# Exploring mutations in a minibinder for an AtuA-like protein

The target is an AtuA-like ferredoxin-fold domain-containing protein from a Caldilineaceae bacterium.

Target sequence: MKTNSSIILAEKAHCRFGDKGDTALFVLAPYDAADYDALAAVVTPSALREHFGGLSPAQITVTPCPQLGALVLVLRNSLGGGVTRSPALDLHGKTRSSYLLGMRVAWPTA

Starting binder sequence: SNSAEDGDDPLDRLLDIMLRGLGGREVTRDDLENMSDDAFREFIVRLRVLQGKSEDEARADAASVPENDLRVIRMVAIMFVDERDARRANQ

A model of the two together, with the target as the first chain:
Amino acid sequence: MKTNSSIILAEKAHCRFGDKGDTALFVLAPYDAADYDALAAVVTPSALREHFGGLSPAQITVTPCPQLGALVLVLRNSLGGGVTRSPALDLHGKTRSSYLLGMRVAWPTA
Amino acid sequence: SNSAEDGDDPLDRLLDIMLRGLGGREVTRDDLENMSDDAFREFIVRLRVLQGKSEDEARADAASVPENDLRVIRMVAIMFVDERDARRANQ
Repeated sequence: MKTNSSIILAEKAHCRFGDKGDTALFVLAPYDAADYDALAAVVTPSALREHFGGLSPAQITVTPCPQLGALVLVLRNSLGGGVTRSPALDLHGKTRSSYLLGMRVAWPTA
Repeated sequence: SNSAEDGDDPLDRLLDIMLRGLGGREVTRDDLENMSDDAFREFIVRLRVLQGKSEDEARADAASVPENDLRVIRMVAIMFVDERDARRANQ
């Protein structure tokens, strides 16, 4: 019996988008604090690469920040015109947040 | 609705706590950039207390933050201050 179910990230979490030059920054927090560990387990660099496309492993850092109750996603050199730019990240900042939150993940079932 | 979504977002509460600042004054970008790591750990202590931790728990949490994670948390705080300042410029 599987212990995971496929969900869309927006069902469990919300995020804020910010940029610093060519770097995209997402602060991703679960609606329910009890979901923090599950969120950290499913939002991996490889999952982000599959979802955004066009990013190398060296561009992506996922930092758990339990002091904030959040994960911080840093996608370096991903905005504004590098050869490694993700087309999904060319969108307006609110649209970038919605694109991230549309990510499908294998959520641990409770 | 979208308006209720913005008001009930857990990141809005975190943003509000961070932007109200520490000791009753509003936090600026310069404050965050110029804080020593020790001062920034005190910022984290106050944040954790506002989130409902005891002072002892908050101090343990802040002391245990690795230096690299401290930099990431500072970057997030700066992002929130920049967002606040940008919103004010557009009002």

Every structure and binding outcome here comes from computation, and none has been measured.

## Round 1: I73V

Problem: Relative to the starting design, would I73V in the binder's fifth helix be expected to raise or lower binding?

Solution: Lower it, most likely. Ile73 rests against the target's Cys65 and Leu68, and with valine the binder can no longer be placed reliably. Valine is one methyl group shorter, so it may leave this hydrophobic patch underfilled. The starting design remains the running best.

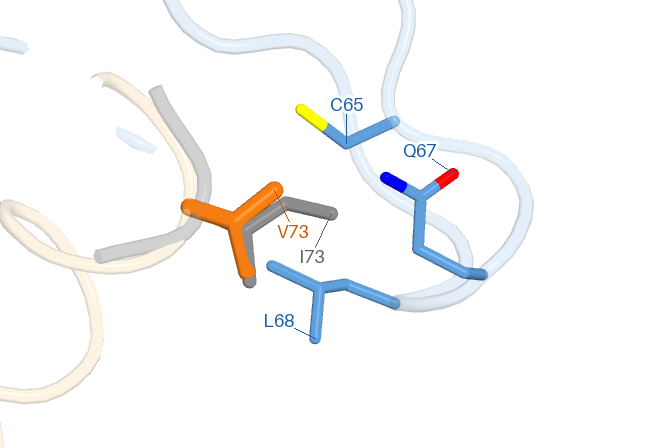
I73V near the target's Cys65, Gln67 and Leu68, with the old side chain gray, the new one orange and target residues blue. The close-ups each come from a single predicted structure, whose polar contacts are dashed; only those that persist from model to model count as bonds in the text.

## Round 2: M18R

Problem: Is the version with M18R, in the first helix, a better binder than the running best?

Solution: No, it is predicted to be much poorer. Met18 only grazes the target's Leu68, yet the arginine variant has no dependable bound arrangement. A charged group may be hard to accommodate beside that leucine, or the binder's own fold may need methionine. Met18 stays.

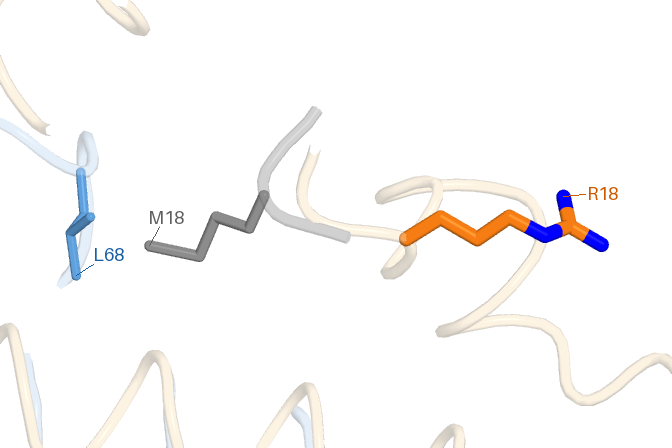
M18R by the target's Leu68, with the variant overlaid on the earlier design's pose.

## Round 3: L11A

Problem: L11A, in the first helix, would impair recognition of the target. True?

Solution: True, recognition is predicted to suffer badly. Leu11 lies across the target's His14, Cys15, Arg16, Val27 and Ala29, all on strands. With alanine, the binder's position becomes uncertain, probably because a lone methyl group cannot cover that surface. The mutation is dropped.

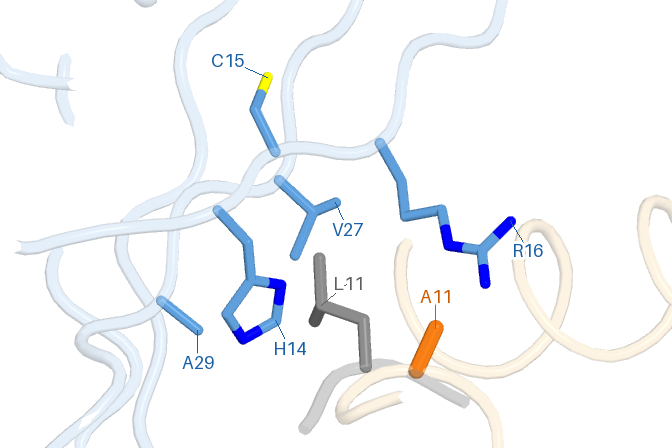
L11A among the target's His14, Cys15, Arg16, Val27 and Ala29.

## Round 4: D9A

Problem: Would D9A, in the loop before the first helix, be expected to raise or lower binding relative to the running best?

Solution: Raise it, most likely. Asp9 touches and hydrogen-bonds to the target's His14 and forms a salt bridge with its Arg16, whereas Ala9 makes no lasting contact. These losses do not explain the gain, though the polar interactions may not have repaid the cost of stripping water from aspartate. D9A joins the running best.

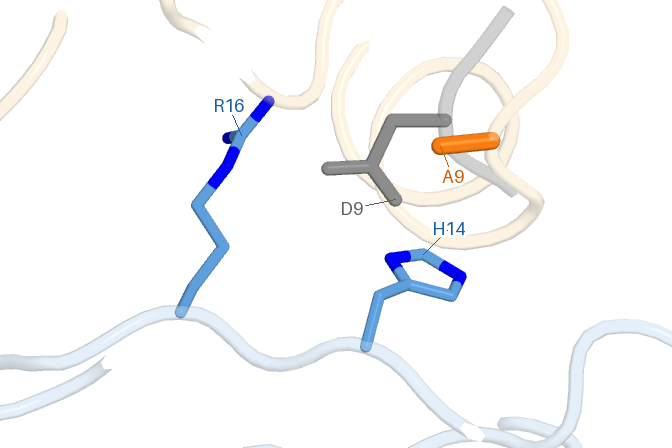
D9A beside the target's His14 and Arg16.

## Round 5: E83Y

Problem: Does E83Y, in the fifth helix, make a better binder than the running best?

Solution: No, it makes a far poorer one in the prediction. Glu83 forms a salt bridge with the target's Arg16, and the tyrosine variant finds no convincing placement. A bulky, neutral ring presumably cannot replace that charge pairing. Glu83 is kept.

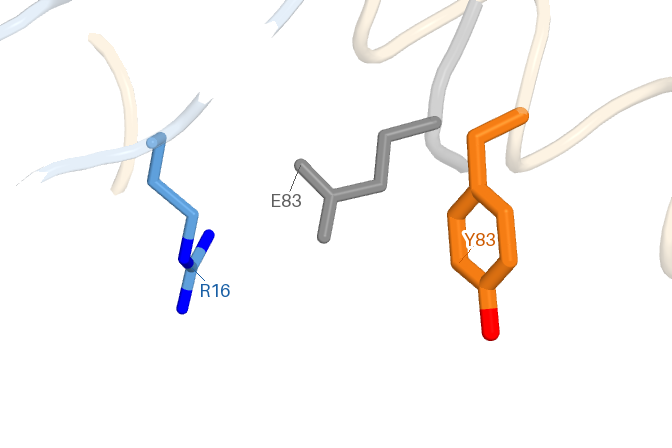
E83Y near the target's Arg16, with the variant superimposed on the earlier design's pose.

## Round 6: E83D

Problem: E83D, at the same position, would impair recognition. True?

Solution: True, the predicted impairment is severe. Aspartate keeps the negative charge that pairs Glu83 with the target's Arg16, but the modelled complex again becomes unreliable. It is one carbon shorter and less comfortable in a helix. Together with tyrosine, this suggests the position needs both charge and reach, so glutamate stays.

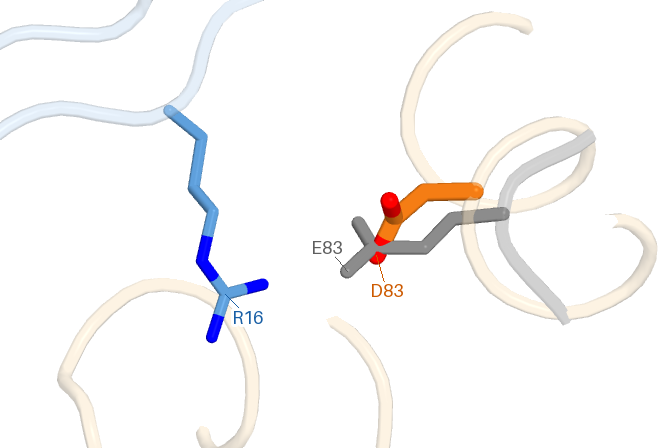
E83D near the target's Arg16, with the variant overlaid on the earlier design's pose.

## Round 7: L15I

Problem: Relative to the running best, would L15I in the first helix be expected to raise or lower binding?

Solution: Lower it sharply, most likely. Leu15 just brushes the target's Arg16, and with isoleucine no trustworthy complex emerges. So light a contact explains little. Isoleucine branches at its beta carbon, next to the backbone, which may disturb the helix or its fit within the binder. Leu15 remains.

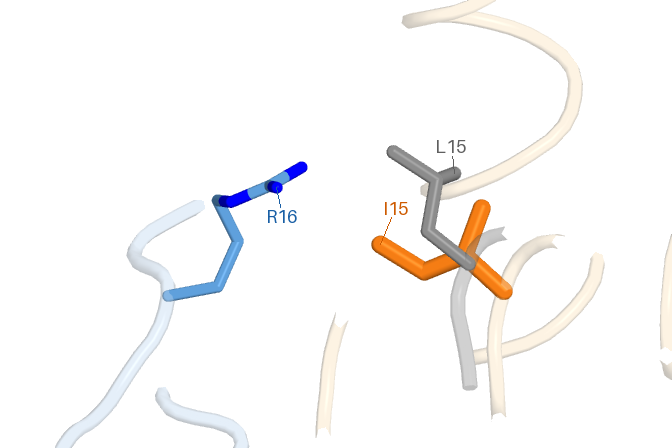
L15I beside the target's Arg16.

## Round 8: D69T

Problem: Is the version with D69T, in the fifth helix, a better binder than the running best?

Solution: Yes, it is predicted to be the better binder. Asp69 skims the target's Thr63 and Pro64, and threonine does the same while also brushing Cys65. Elsewhere, the binder's Pro10 and Leu11 lose touch with the target's Tyr31 and Cys15, respectively. The contacts give no clear reason for the gain, but a neutral side chain may suit this uncharged patch better. D69T is carried forward alongside D9A.

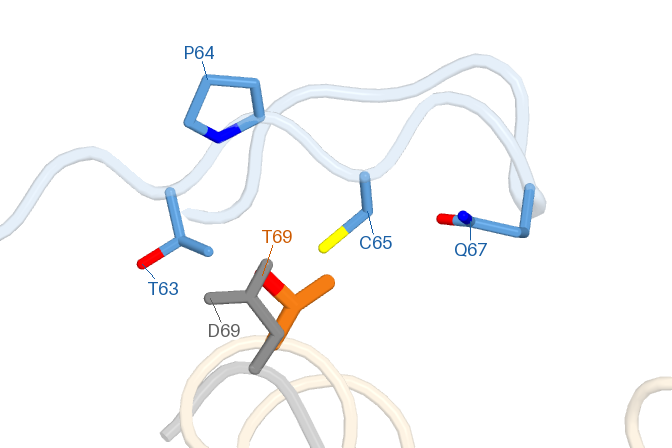
D69T near the target's Thr63, Pro64, Cys65 and Gln67.

## Round 9: L11V

Problem: L11V, in the first helix, would impair recognition of the target. True?

Solution: Not true; recognition is predicted to improve greatly. In the running best, Leu11 meets the target's His14, Val27 and Ala29. Valine keeps these, adds Cys15, Arg16 and Leu28, and hydrogen-bonds to His14 through its own backbone. The binder's Pro10 now meets the target's Pro30 and Tyr31, and its Leu15 settles against Arg16 as its Phe80 leaves that residue.

Valine seems compact enough to let the helix sit closer, while supplying the bulk that alanine lacks. L11V joins the running best.

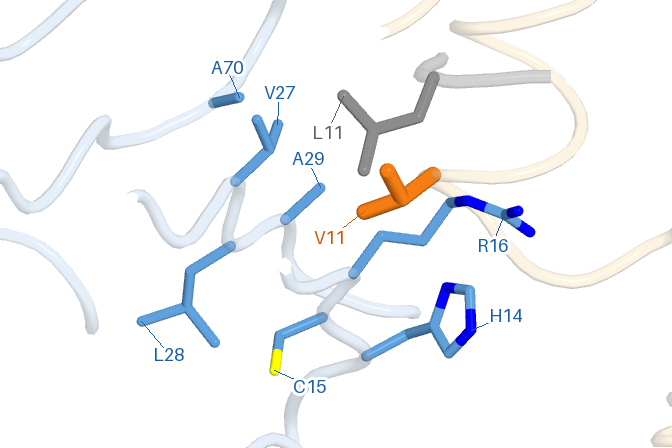
L11V with the target's His14, Cys15, Arg16, Val27, Leu28, Ala29 and Ala70.

## Round 10: L14F

Problem: Would L14F, in the first helix, be expected to raise or lower binding relative to the running best?

Solution: Lower it greatly, most likely. Both leucine and phenylalanine contact the target's Leu68, but the binder shifts. Its Pro10 and Val11 now meet Leu68, the latter with a hydrogen bond between backbones. Its Ala9 and Pro10 lose the target's His14, and Pro10 also loses Pro30. The larger ring may lever the helix out of place. Leu14 stays.

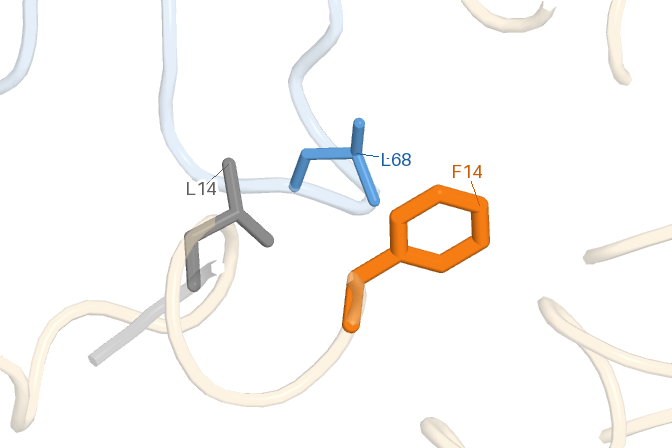
L14F at the target's Leu68, with the old binder overlaid on the new pose.

## Round 11: L15I

Problem: With D69T and L11V now in place, does L15I make a better binder than the running best?

Solution: No, it is predicted to be far poorer. Isoleucine keeps leucine's contact with the target's Arg16, but other contacts rearrange. The binder's Pro10 and Met18 part from the target's Pro30 and Leu68, respectively, and its Gln51 loses a hydrogen bond to the target's Gln67 backbone. New contacts from the binder's Asp61 and Ser64 to Gln67, and from its Phe80 to Arg16, apparently do not compensate. Beta branching is again a plausible cause, and Leu15 is retained.

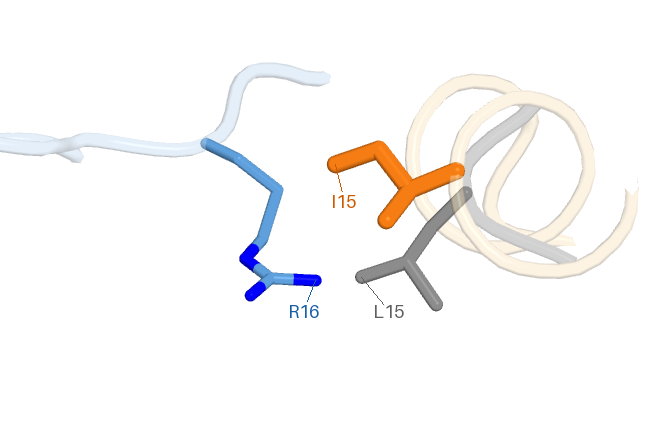
L15I against the target's Arg16.

## Round 12: D12N

Problem: D12N, in the first helix, would impair recognition. True?

Solution: Not true; predicted recognition stays about steady. Asp12 forms a salt bridge with the target's Arg16, while the similarly shaped asparagine hydrogen-bonds to it and also touches the target's His14. A neutral polar partner appears sufficient here. With no clear gain, the running best keeps Asp12.

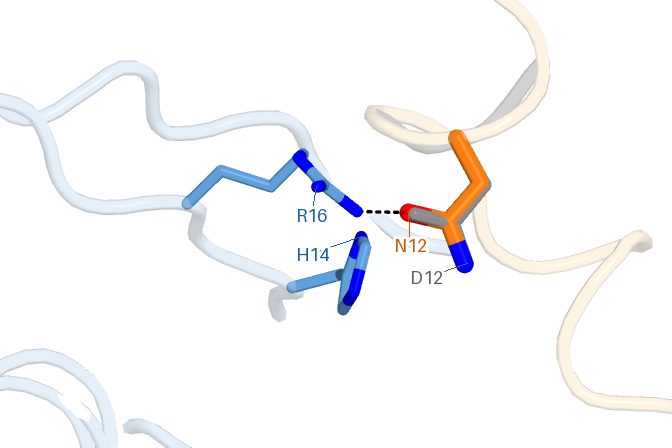
D12N beside the target's His14 and Arg16.

## Round 13: M79A

Problem: Relative to the running best, would M79A in the fifth helix be expected to raise or lower binding?

Solution: Lower it, most likely. Met79 stretches over the target's Arg16, Phe17, Gly18, Leu25 and Val27, whereas alanine only grazes Leu25. Methionine's long, flexible side chain probably fills a space over these strands that alanine leaves empty. Met79 stays.

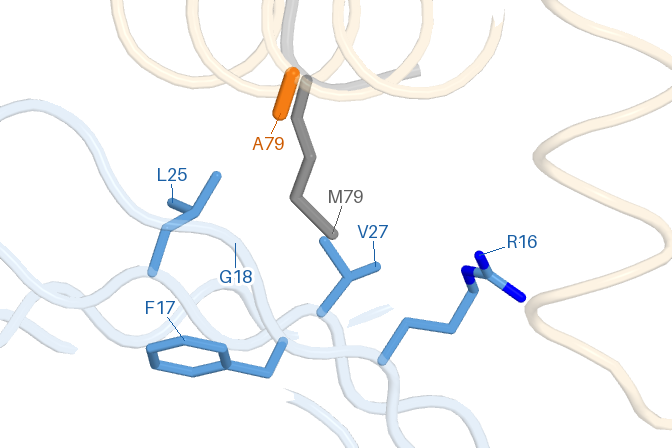
M79A facing the target's Arg16, Phe17, Gly18, Leu25 and Val27.

## Round 14: V65H

Problem: Is the version with V65H, in the loop before the fifth helix, a better binder than the running best?

Solution: No, it is expected to be much poorer. Val65 nestles against the target's Gln67; histidine hydrogen-bonds to it instead, and the binder moves. The binder's Arg13 gains hydrogen bonds to the backbone of the target's Pro30 and Tyr31, plus contact with Ala33. However, the binder's Ala9 leaves the target's His14, and its Val11 loses both the His14 hydrogen bond and the Cys15 contact. Making room for the ring seems to cost more than the new bonds return. The mutation is dropped.

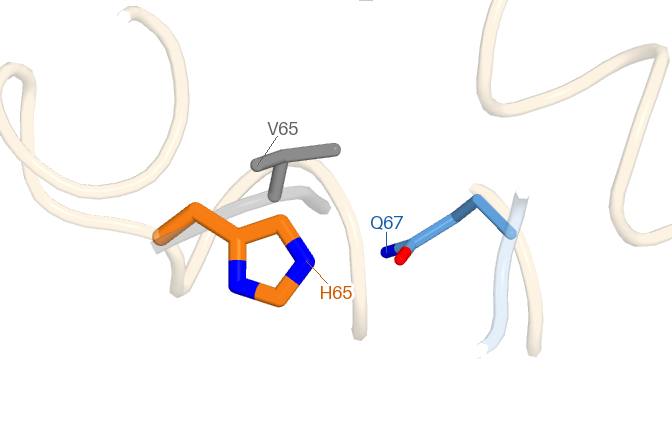
V65H beside the target's Gln67.

## Round 15: M75W

Problem: M75W, in the fifth helix, would impair recognition of the target. True?

Solution: True, a large impairment is predicted. Met75 touches the target's Leu25, and tryptophan extends this to Val74. Yet the binder's Met79 loses the target's Arg16 and Phe17, and its Gln51 loses the hydrogen bond to the target's Gln67 backbone. The broad, rigid ring may prop the helix away from the strands. Met75 remains.

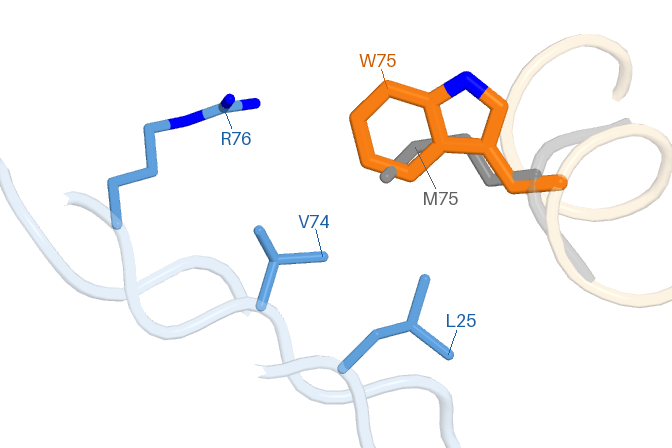
M75W near the target's Leu25, Val74 and Arg76.

## Round 16: V11M

Problem: Would V11M, in the first helix, be expected to raise or lower binding relative to the running best?

Solution: Lower it steeply, most likely. Methionine retains the target's His14 and Val27 but gives up valine's backbone hydrogen bond and its contacts with Cys15, Arg16, Leu28 and Ala29. The binder's Ala9 and Pro10 also lose the target's His14, and Pro10 loses Pro30. The site seems selective for size: alanine is too small, leucine workable and methionine too long. Val11 stays.

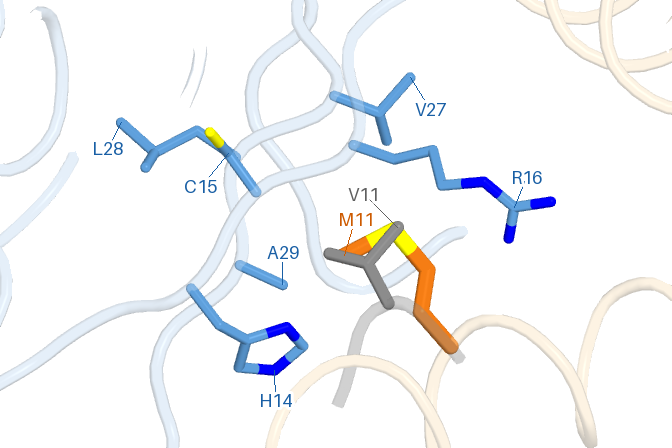
V11M among the target's His14, Cys15, Arg16, Val27, Leu28 and Ala29.

## Round 17: T69D

Problem: Does T69D, which restores the original residue in the fifth helix, make a better binder than the running best?

Solution: No, it is predicted to be far poorer. Thr69 now sits against the target's Thr63, and with aspartate the binder has no reliable placement. This agrees with round 8 and suggests that a negative charge is costly beside this neutral patch. Thr69 is kept.

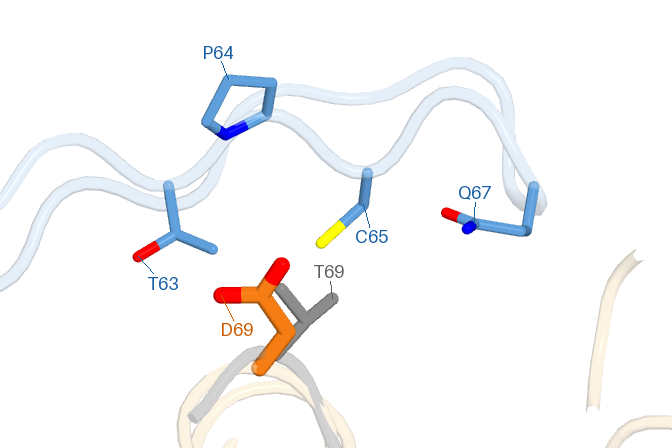
T69D near the target's Thr63, Pro64, Cys65 and Gln67.

## Round 18: L15F

Problem: L15F, in the first helix, would impair recognition. True?

Solution: Not true; recognition is expected to hold roughly steady. Phenylalanine lies against the target's Arg16, as leucine does. Neither branches at the beta carbon, which supports the idea that isoleucine's trouble is its shape, since extra bulk is tolerated. The running best keeps Leu15.

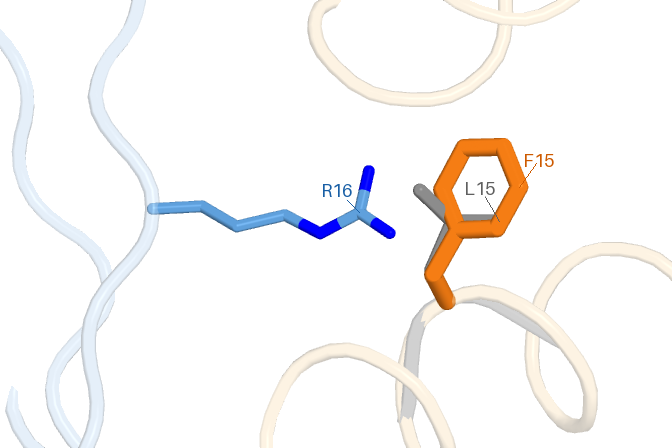
L15F against the target's Arg16.

## The best design

The overall best carries D9A + L11V + D69T. It is predicted to bind far better than the starting design, and its interface is modelled with confidence.

Final binder sequence: SNSAEDGDAPVDRLLDIMLRGLGGREVTRDDLENMSDDAFREFIVRLRVLQGKSEDEARADAASVPENTLRVIRMVAIMFVDERDARRANQ

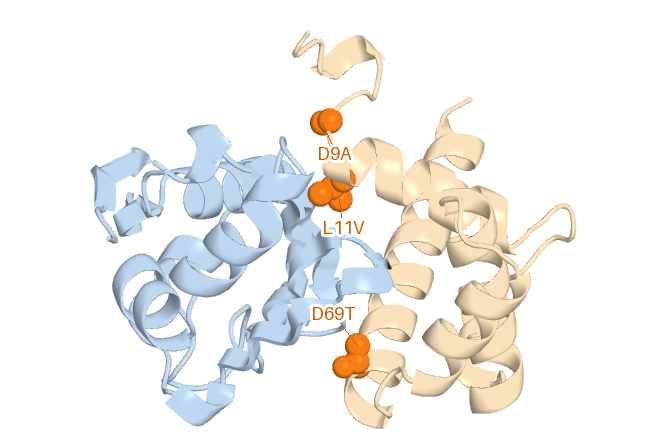
The final complex, with the target pale blue, the binder pale orange and the side chains that differ from the start shown as orange spheres.

## What this target wants from a binder

The predictions favor a mostly hydrophobic interface carried by the binder's first and fifth helices. Over the target's strands, they favor compact valine at binder position 11 and a long side chain such as methionine at 79. Around the target's Leu68, they favor keeping the binder's Leu14, Met18 and Ile73. The binder's Val76 also lies in this hydrophobic face, but is untested.

Acidic residues are favored selectively. Binder position 83 appears to need glutamate to reach the target's Arg16, while 12 accepts aspartate or asparagine. Positions 9 and 69 do better with alanine and threonine, respectively, than with aspartate.

The predictions argue against bulky rings at binder positions 14, 65 and 75, arginine at 18, and shorter side chains at 73 and 79. Position 15 accepts leucine or phenylalanine but disfavors isoleucine. A new contact is a poor trade when it disturbs the fit elsewhere, particularly where the binder's first helix meets the target's His14.